A phenylalanine sits on a helix of the co-chaperone HscB from Buchnera aphidicola subsp. Acyrthosiphon pisum, offering its ring to a binder. Tyrosines lie close by, with a leucine-bearing loop to one side and charged residues to the other.

The target sequence: MNYFTLFDLPRKFNIDKKLLSQNFYKLQLKFHPDLFINDSESKKKIILEKSIQINKGYKTLKNFLNRAIYFLCLNGYEVKKETLLLKNNDFLIRYFSLYEQLDNLKENNFNKKELNNLEQIIQKKIIYCKKKIELEFEKTRYKKVIKIISELLFFEKIKDVLKKEYNIYLSQIN

The starting design, a 71-residue minibinder with three helices: GLSPEQIVMRAILTMSDAQLERVFKAQKRRLKEAEASGSLSPSTKKASKEERIETFLEALVEVMAEEEEES

Structure prediction before any mutation:
């Protein structure tokens, strides 16, 4: 049994997120531990385990990256962190360049033009990676998806670092 | 084993943001020192991929040693 079956979704990478959310809430209403507080301890344990499975499945399918890794696993491609550490690629150099731009932003008190430019560069790369992953899943090119996931991880990382650093800056200028 | 490139990739993806910032700050210092001494590639005045990987790894060891002493 897999999470697509659990949430009554077609087994496709591209999902209807509203349907996922609706089916998640239906399962929550049916299996929430609070509804069974007066039942036997053995039944409460079964219900708790089901509730944990429902929450884990929802978190997995809701997140683009976790869903991609899960879907690869369902198709016979186990993705460990070591699998994502690709050799002889140029996205590490792009990450160093992006981090240097972030560092320059910090030194220039987050100049608005430079901030907007860096945010757009990162967001365009993320959007492109996600669109490419969707396309390559449709073509069943699972090994190619893994390569693109590796790139996406680095762009998401620098995006998160930029957000954190900007929020720290904003809190310090008050 | 992991290659030098893969060790850098793993560090970027797994270290805390505070630790990683310390590593990049130390890497930046080391790259500036190498530039001042003329040990970087002369054609562009910019560090090559290999130089950035090497200085990152040196910075990583430096930060890890500092944190061990602080604990």
């Amino acid at each position: 049994m897999n999470y697509f079956t659990l949430f009554d979704l077609p087994r496709k990478f591209n999902i209807d997120k509203k349907l996922l959310s609706q089916n998640f809430y239906k399962l929550q209403l049916k299996f929430h531990p609070d509804l069974f507080i007066n039942d036997s301890e053995s039944k409460k344990k079964i219900i708790l385990e089901k509730s944990i499975q429902i929450n884990k499945g929802y978190k997995t399918l809701k997140n683009f990256l976790n869903r991609a890794i899960y879907f690869l696993c369902l198709n016979g491609y186990e993705v460990k962190k070591e699998t994502l550490l690709l050799k002889n690629n140029d996205f590490l150099i792009r990450y160093f360049s992006l981090y240097e731009q972030l560092d320059n932003l910090k030194e220039n008190n987050f100049n608005k033009k430079e901030l907007n430019n860096l945010e757009q560069i990162i967001q365009k790369k993320i959007i492109y990676c996600k669109k490419k992953i969707e396309l390559e899943f449709e073509k069943t090119r699972y090994k190619k998806v893994i390569k693109i996931i590796s790139e996406l991880l680095f762009f998401e990382k620098i995006k998160d670092v930029l957000k954190k650093e900007y929020n720290i800056y904003l809190s310090q200028i008050n | 084993g992991l290659s030098p490139e893969q060790i850098v990739m793993r560090a970027i993806l797994t270290m805390s943001d505070a630790q990683l910032e310390r590593v990049f700050k130390a890497q930046k210092r080391r790259l500036k020192e190498a530039e001042a001494s003329g040990s970087l590639s002369p054609s562009t005045k910019k560090a090559s991929k290999e130089e950035r990987i090497e200085t990152f790894l040196e910075a990583l060891v430096e930060v890890m040693a500092e944190e061990e002493e602080e604990s």

Every structure and outcome here comes from computation, and none from measurement.

That phenylalanine is the target's F96, and binder residues V8, F24 and R52 gather around it. The binder's first helix lies along target L85, L92 and F154, while its second forms salt bridges with the charged region. Each variant is built on the working design, the best so far, and compared with it.

Q6E/M15L/E70A scores far below the starting design. Binder Q6, in the first helix, had rested against target L85 and K87 and hydrogen-bonded to the L85 backbone. The binder's loop residue M15 only grazed the target, and E70 had no lasting contact. Glutamate lacks glutamine's hydrogen-bond donor, which may matter, but the variant cannot be placed reliably enough to tell.

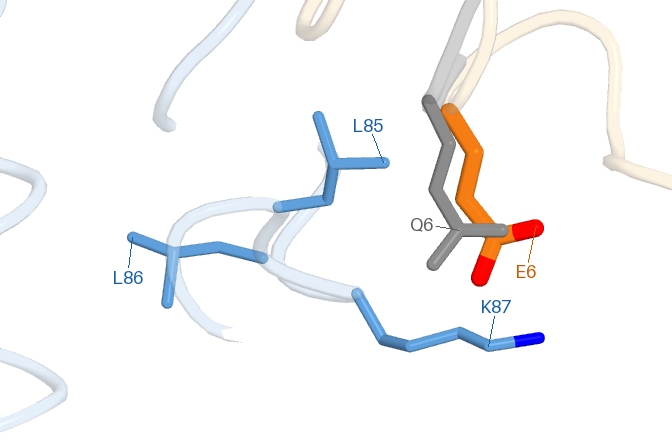
Q6E beside target L85, L86 and K87, with the old side chain gray, the new one orange and the target's residues blue. In every panel, a dashed line is a polar contact in that particular model; the discussion ignores those that don't recur across predictions.

M9Q/Q27R/R52Q comes out slightly ahead in the prediction. In the first helix, Q9 keeps methionine's packing against target L85, L86, L92 and F154, loses F91, and adds a hydrogen bond to the L86 backbone. An amide plausibly suits this spot, where hydrophobic side chains meet accessible loop backbone. Second-helix R27 lies against target F96 and takes over the salt bridge to E100 from third-helix position 52, whose new glutamine touches target I93 and F96. All three mutations enter the working design.

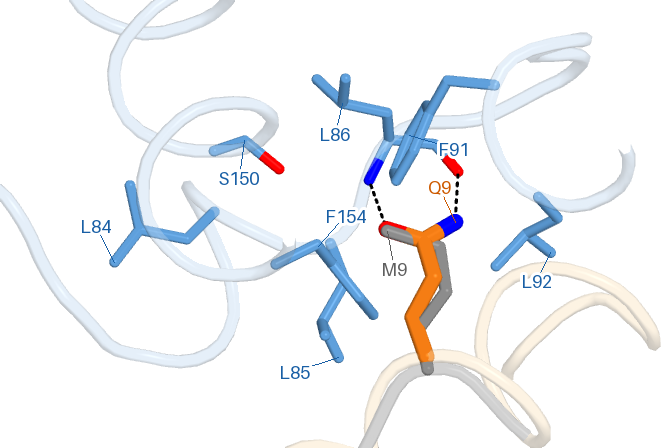
M9Q among target L85, L86, F91, L92 and F154.

With Q9V/R27Y/K49L, predicted affinity decreases. The short V9 loses the backbone hydrogen bond and no longer reaches target L85 or F154. Y27 and third-helix L49 both touch target F96, but the salt bridges to E100 and D90 disappear. The binder also shifts, taking its L2 and Q6 off target L85. Hydrophobic contact seems a poor exchange for these polar links.

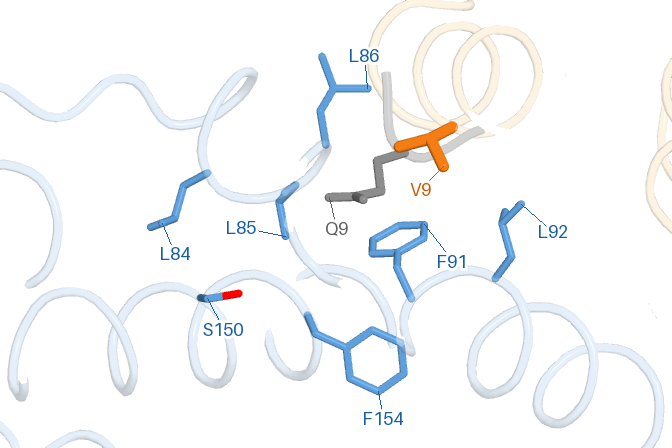
Q9V with target L85, L86, F91, L92 and F154.

Q6F/R10I/L20E/F24L is predicted to be severely damaging. Binder Q6 and R10 had leaned on target L85, while F24 nestled among the rings of target Y95, F96 and Y99, with L20 at their edge. No dependable complex emerges. Removing a ring and adding a charge beside that aromatic patch is a plausible cause, though the first-helix mutations could also contribute.

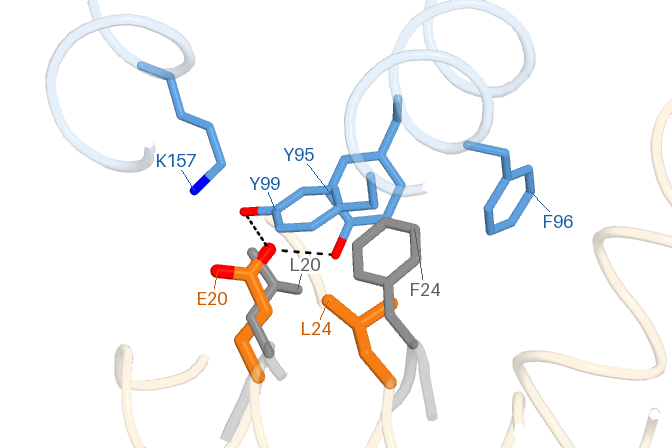
L20E and F24L near target Y95, F96, Y99 and K157.

L2Y/V8N/R27W/Q52V underperforms badly in silico. Binder L2 had touched target L85, and V8, R27 and Q52 all met target F96. The new arrangement is too uncertain to read, but polar asparagine probably fits poorly where valine covered target L92 and F96, and tryptophan cannot form a salt bridge.

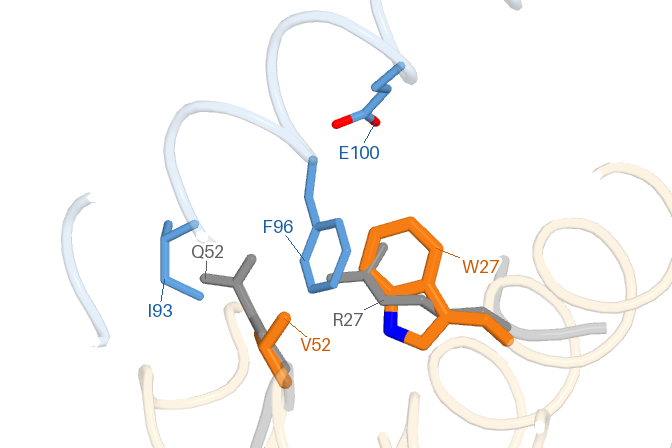
Q52V and R27W around target I93, F96 and E100.

Q9M/R10K/R27Q/E69A comes out behind in the prediction. M9 packs much as glutamine did, without the hydrogen bond to target L86. K10 only brushes target L85, and Q27 gives up the bridge to target E100 and most of its contact with F96. Binder position 69 stays off the interface. The result fits a benefit from the earlier mutations at 9 and 27 without separating them.

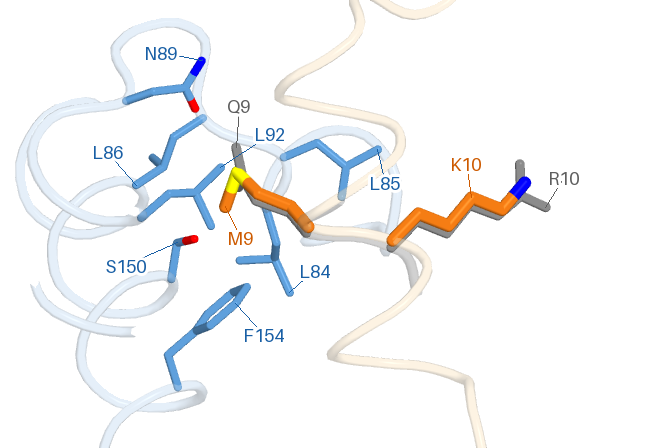
Q9M and R10K beside target L85, L86, L92 and F154.

Predicted affinity decreases sharply with A11G/R27L/E35R/M64I. L27 still touches target F96 but cannot pair with E100, and neighbouring binder K28 loses its salt bridges to target D103 and E107. The other mutated positions make no consistent target contact before or after. Lost charge pairing may explain part of the drop, and glycine might also loosen the first helix.

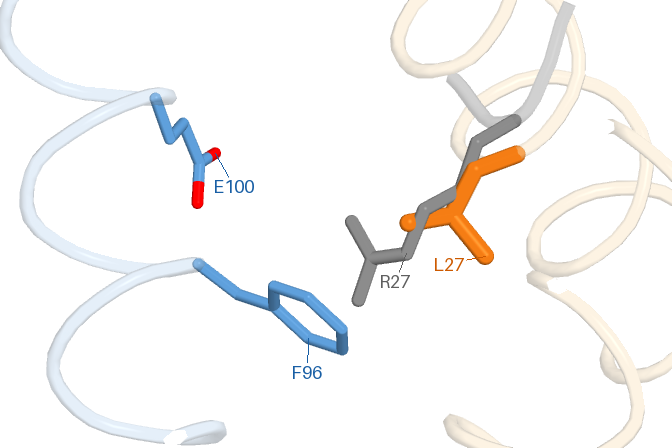
R27L next to target F96 and E100.

Q9A/K49I/F56I scores far below the working design. Alanine removes the amide that bonded to target L86, I49 removes the charge that paired with target D90, and I56 removes a third-helix ring that met target F96. Any of these losses could matter, and there is no trustworthy placement to distinguish them.

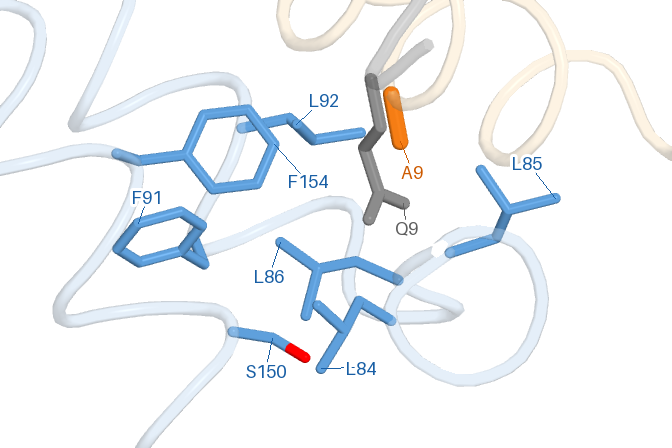
Q9A among target L85, L86, L92 and F154.

With E21M/R27K, predicted affinity increases. Second-helix E21 had a salt bridge to target K106 but also sat near the like charge of E165. Methionine instead spreads across target Y99, L102, D103, V161 and E165, suggesting that this charged-looking region holds a patch suited to a flexible, nonpolar side chain. Nearby, binder L20 settles against target Y99, and the backbone of binder M15 bonds to target K157. K27 keeps target F96 but loses the E100 bridge, so M21 is the likelier source of the gain, though it is not tested alone. Both mutations are carried forward.

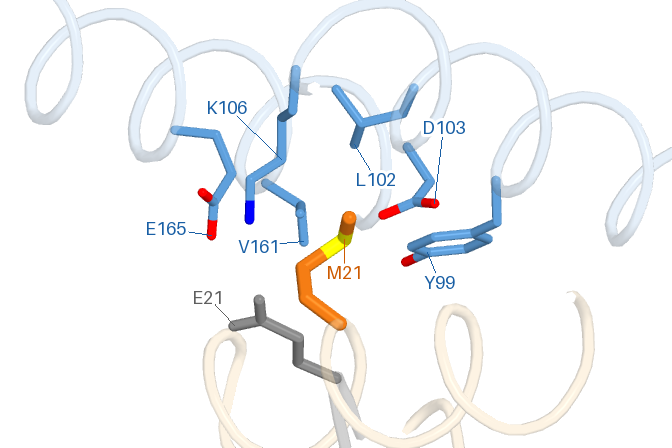
E21M with target Y99, L102, D103, K106, V161 and E165.

E5S/S16P/A18D/K27R is predicted to be tolerated, with no clear change. In the first helix, S5 trades packing against target L92 for a hydrogen bond to N89. Binder P16 and D18 make no stable contact, and R27 touches target F96 as lysine did, without regaining the salt bridge. The working design stays as it is.

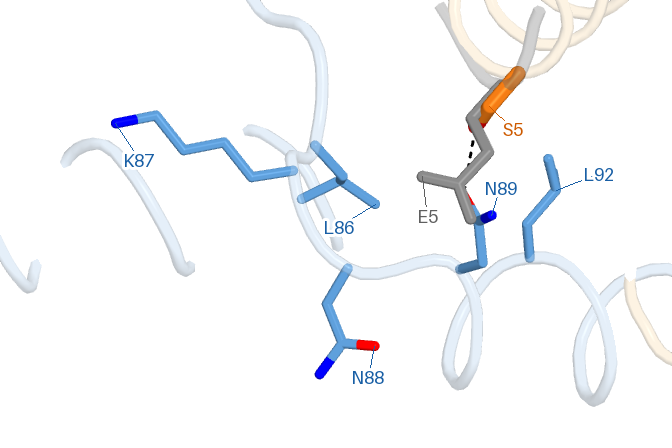
E5S near target K87, N88, N89 and L92.

S16P/L20V/S41T/T44D slightly outperforms the working design in silico. Second-helix V20 keeps leucine's contact with target Y99 and adds V161, while binder A18 now meets target K164. P16 only skims target K157, though proline may stiffen the loop leading into the second helix. Binder loop positions 41 and 44 remain off the interface. The small gain belongs to the set, and all four are kept.

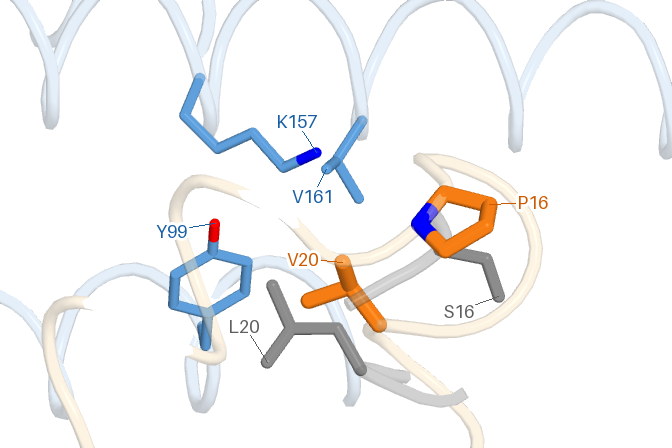
L20V and S16P beside target Y99, K157 and V161.

Q6Y/I12V/F24M/K27R is predicted to be damaging. The new side chains keep their target partners: Y6 has L85, V12 has Y95 and F154, and M24 has F96 and Y99. R27 even recovers the bridge to target E100, so these contacts explain little. A smaller residue at 12 and a lost ring at 24 may fit less snugly, and binder L2 and A18 also lose their contacts.

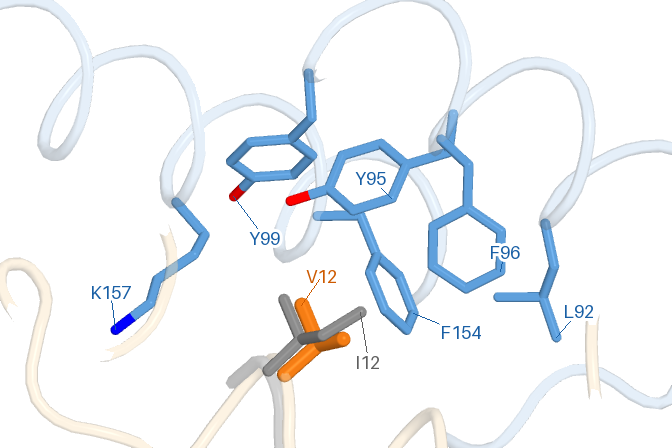
I12V among target L92, Y95, F96, Y99 and F154.

Q6W/Q9Y/K27R/K49H comes out far behind in the prediction. W6 adds target K81 to its contact with L85. Y9 leaves target L86, reaches F91 and L92, and bonds to the N88 backbone instead. H49 stays with target N89 but loses I93, and R27 again pairs with target E100. Contacts remain plentiful and do not readily explain so large a drop, although bulky rings may sit awkwardly against the target's loop.

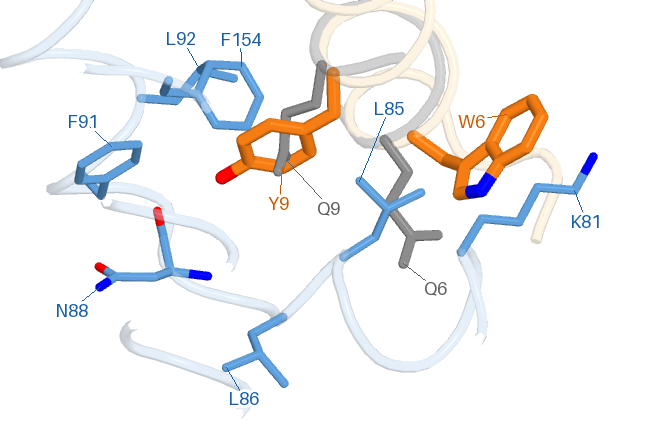
Q9Y and Q6W with target K81, L85, L86, N88 and F154.

E5A/R10E/M15L/K46E scores about level with the working design. A5 largely lets go of target L92, while E10 leaves target L85 for a salt bridge with K81, so loss and gain may cancel. L15 retains the backbone bond to target K157, and binder loop position 46 remains uninvolved. None is adopted, but tolerance of M15L here hints that it was not the main problem in Q6E/M15L/E70A.

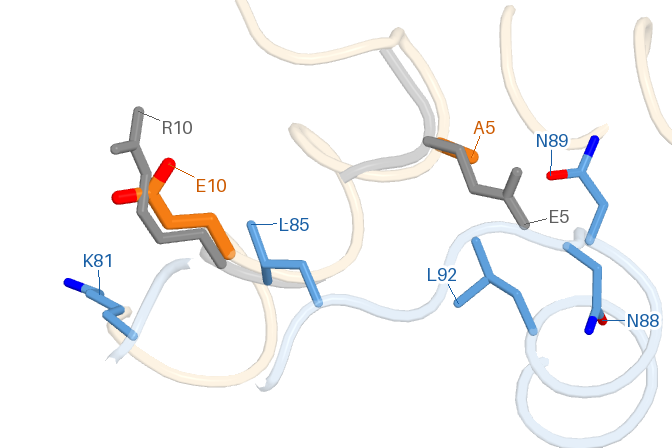
E5A and R10E near target K81, L85, N89 and L92.

The best design overall carries M9Q/S16P/L20V/E21M/Q27K/S41T/T44D/R52Q and scores far above the start in the prediction.

Its sequence: GLSPEQIVQRAILTMPDAQVMRVFKAKKRRLKEAEASGSLTPSDKKASKEEQIETFLEALVEVMAEEEEES

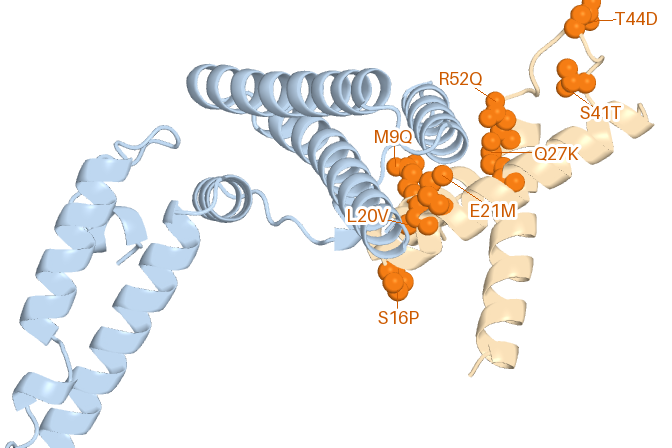
The whole final complex, with the target pale blue, the binder pale orange and side chains that differ from the start as orange spheres.

The predictions favor a binder that covers the target's hydrophobic surface closely. Binder V8, F24, Q52 and F56 surround target F96, and binder I12 and L13 cover target F154. Toward target Y99 and V161, the preference is for nonpolar side chains, with valine at binder position 20 and methionine at 21. At the target's loop, glutamine is favored at binder position 9, where it both packs and bonds to the L86 backbone, and also at 6. Positive side chains suit binder positions 27 and 28: lysine or arginine at 27 lies on target F96, with the E100 bridge apparently optional, while K28 pairs with target D103 and E107.

The changes to avoid are inferred from mutations made in groups. The predictions disfavor aromatic rings at binder positions 6 and 9, short side chains at 9, smaller replacements at 12, 24 and 56, a polar residue at 8, acids facing the hydrophobic surface at 20 and 21, and loss of the positive charge at 27 or 49. Binder positions 5, 10 and 15 appear to leave more room for variation.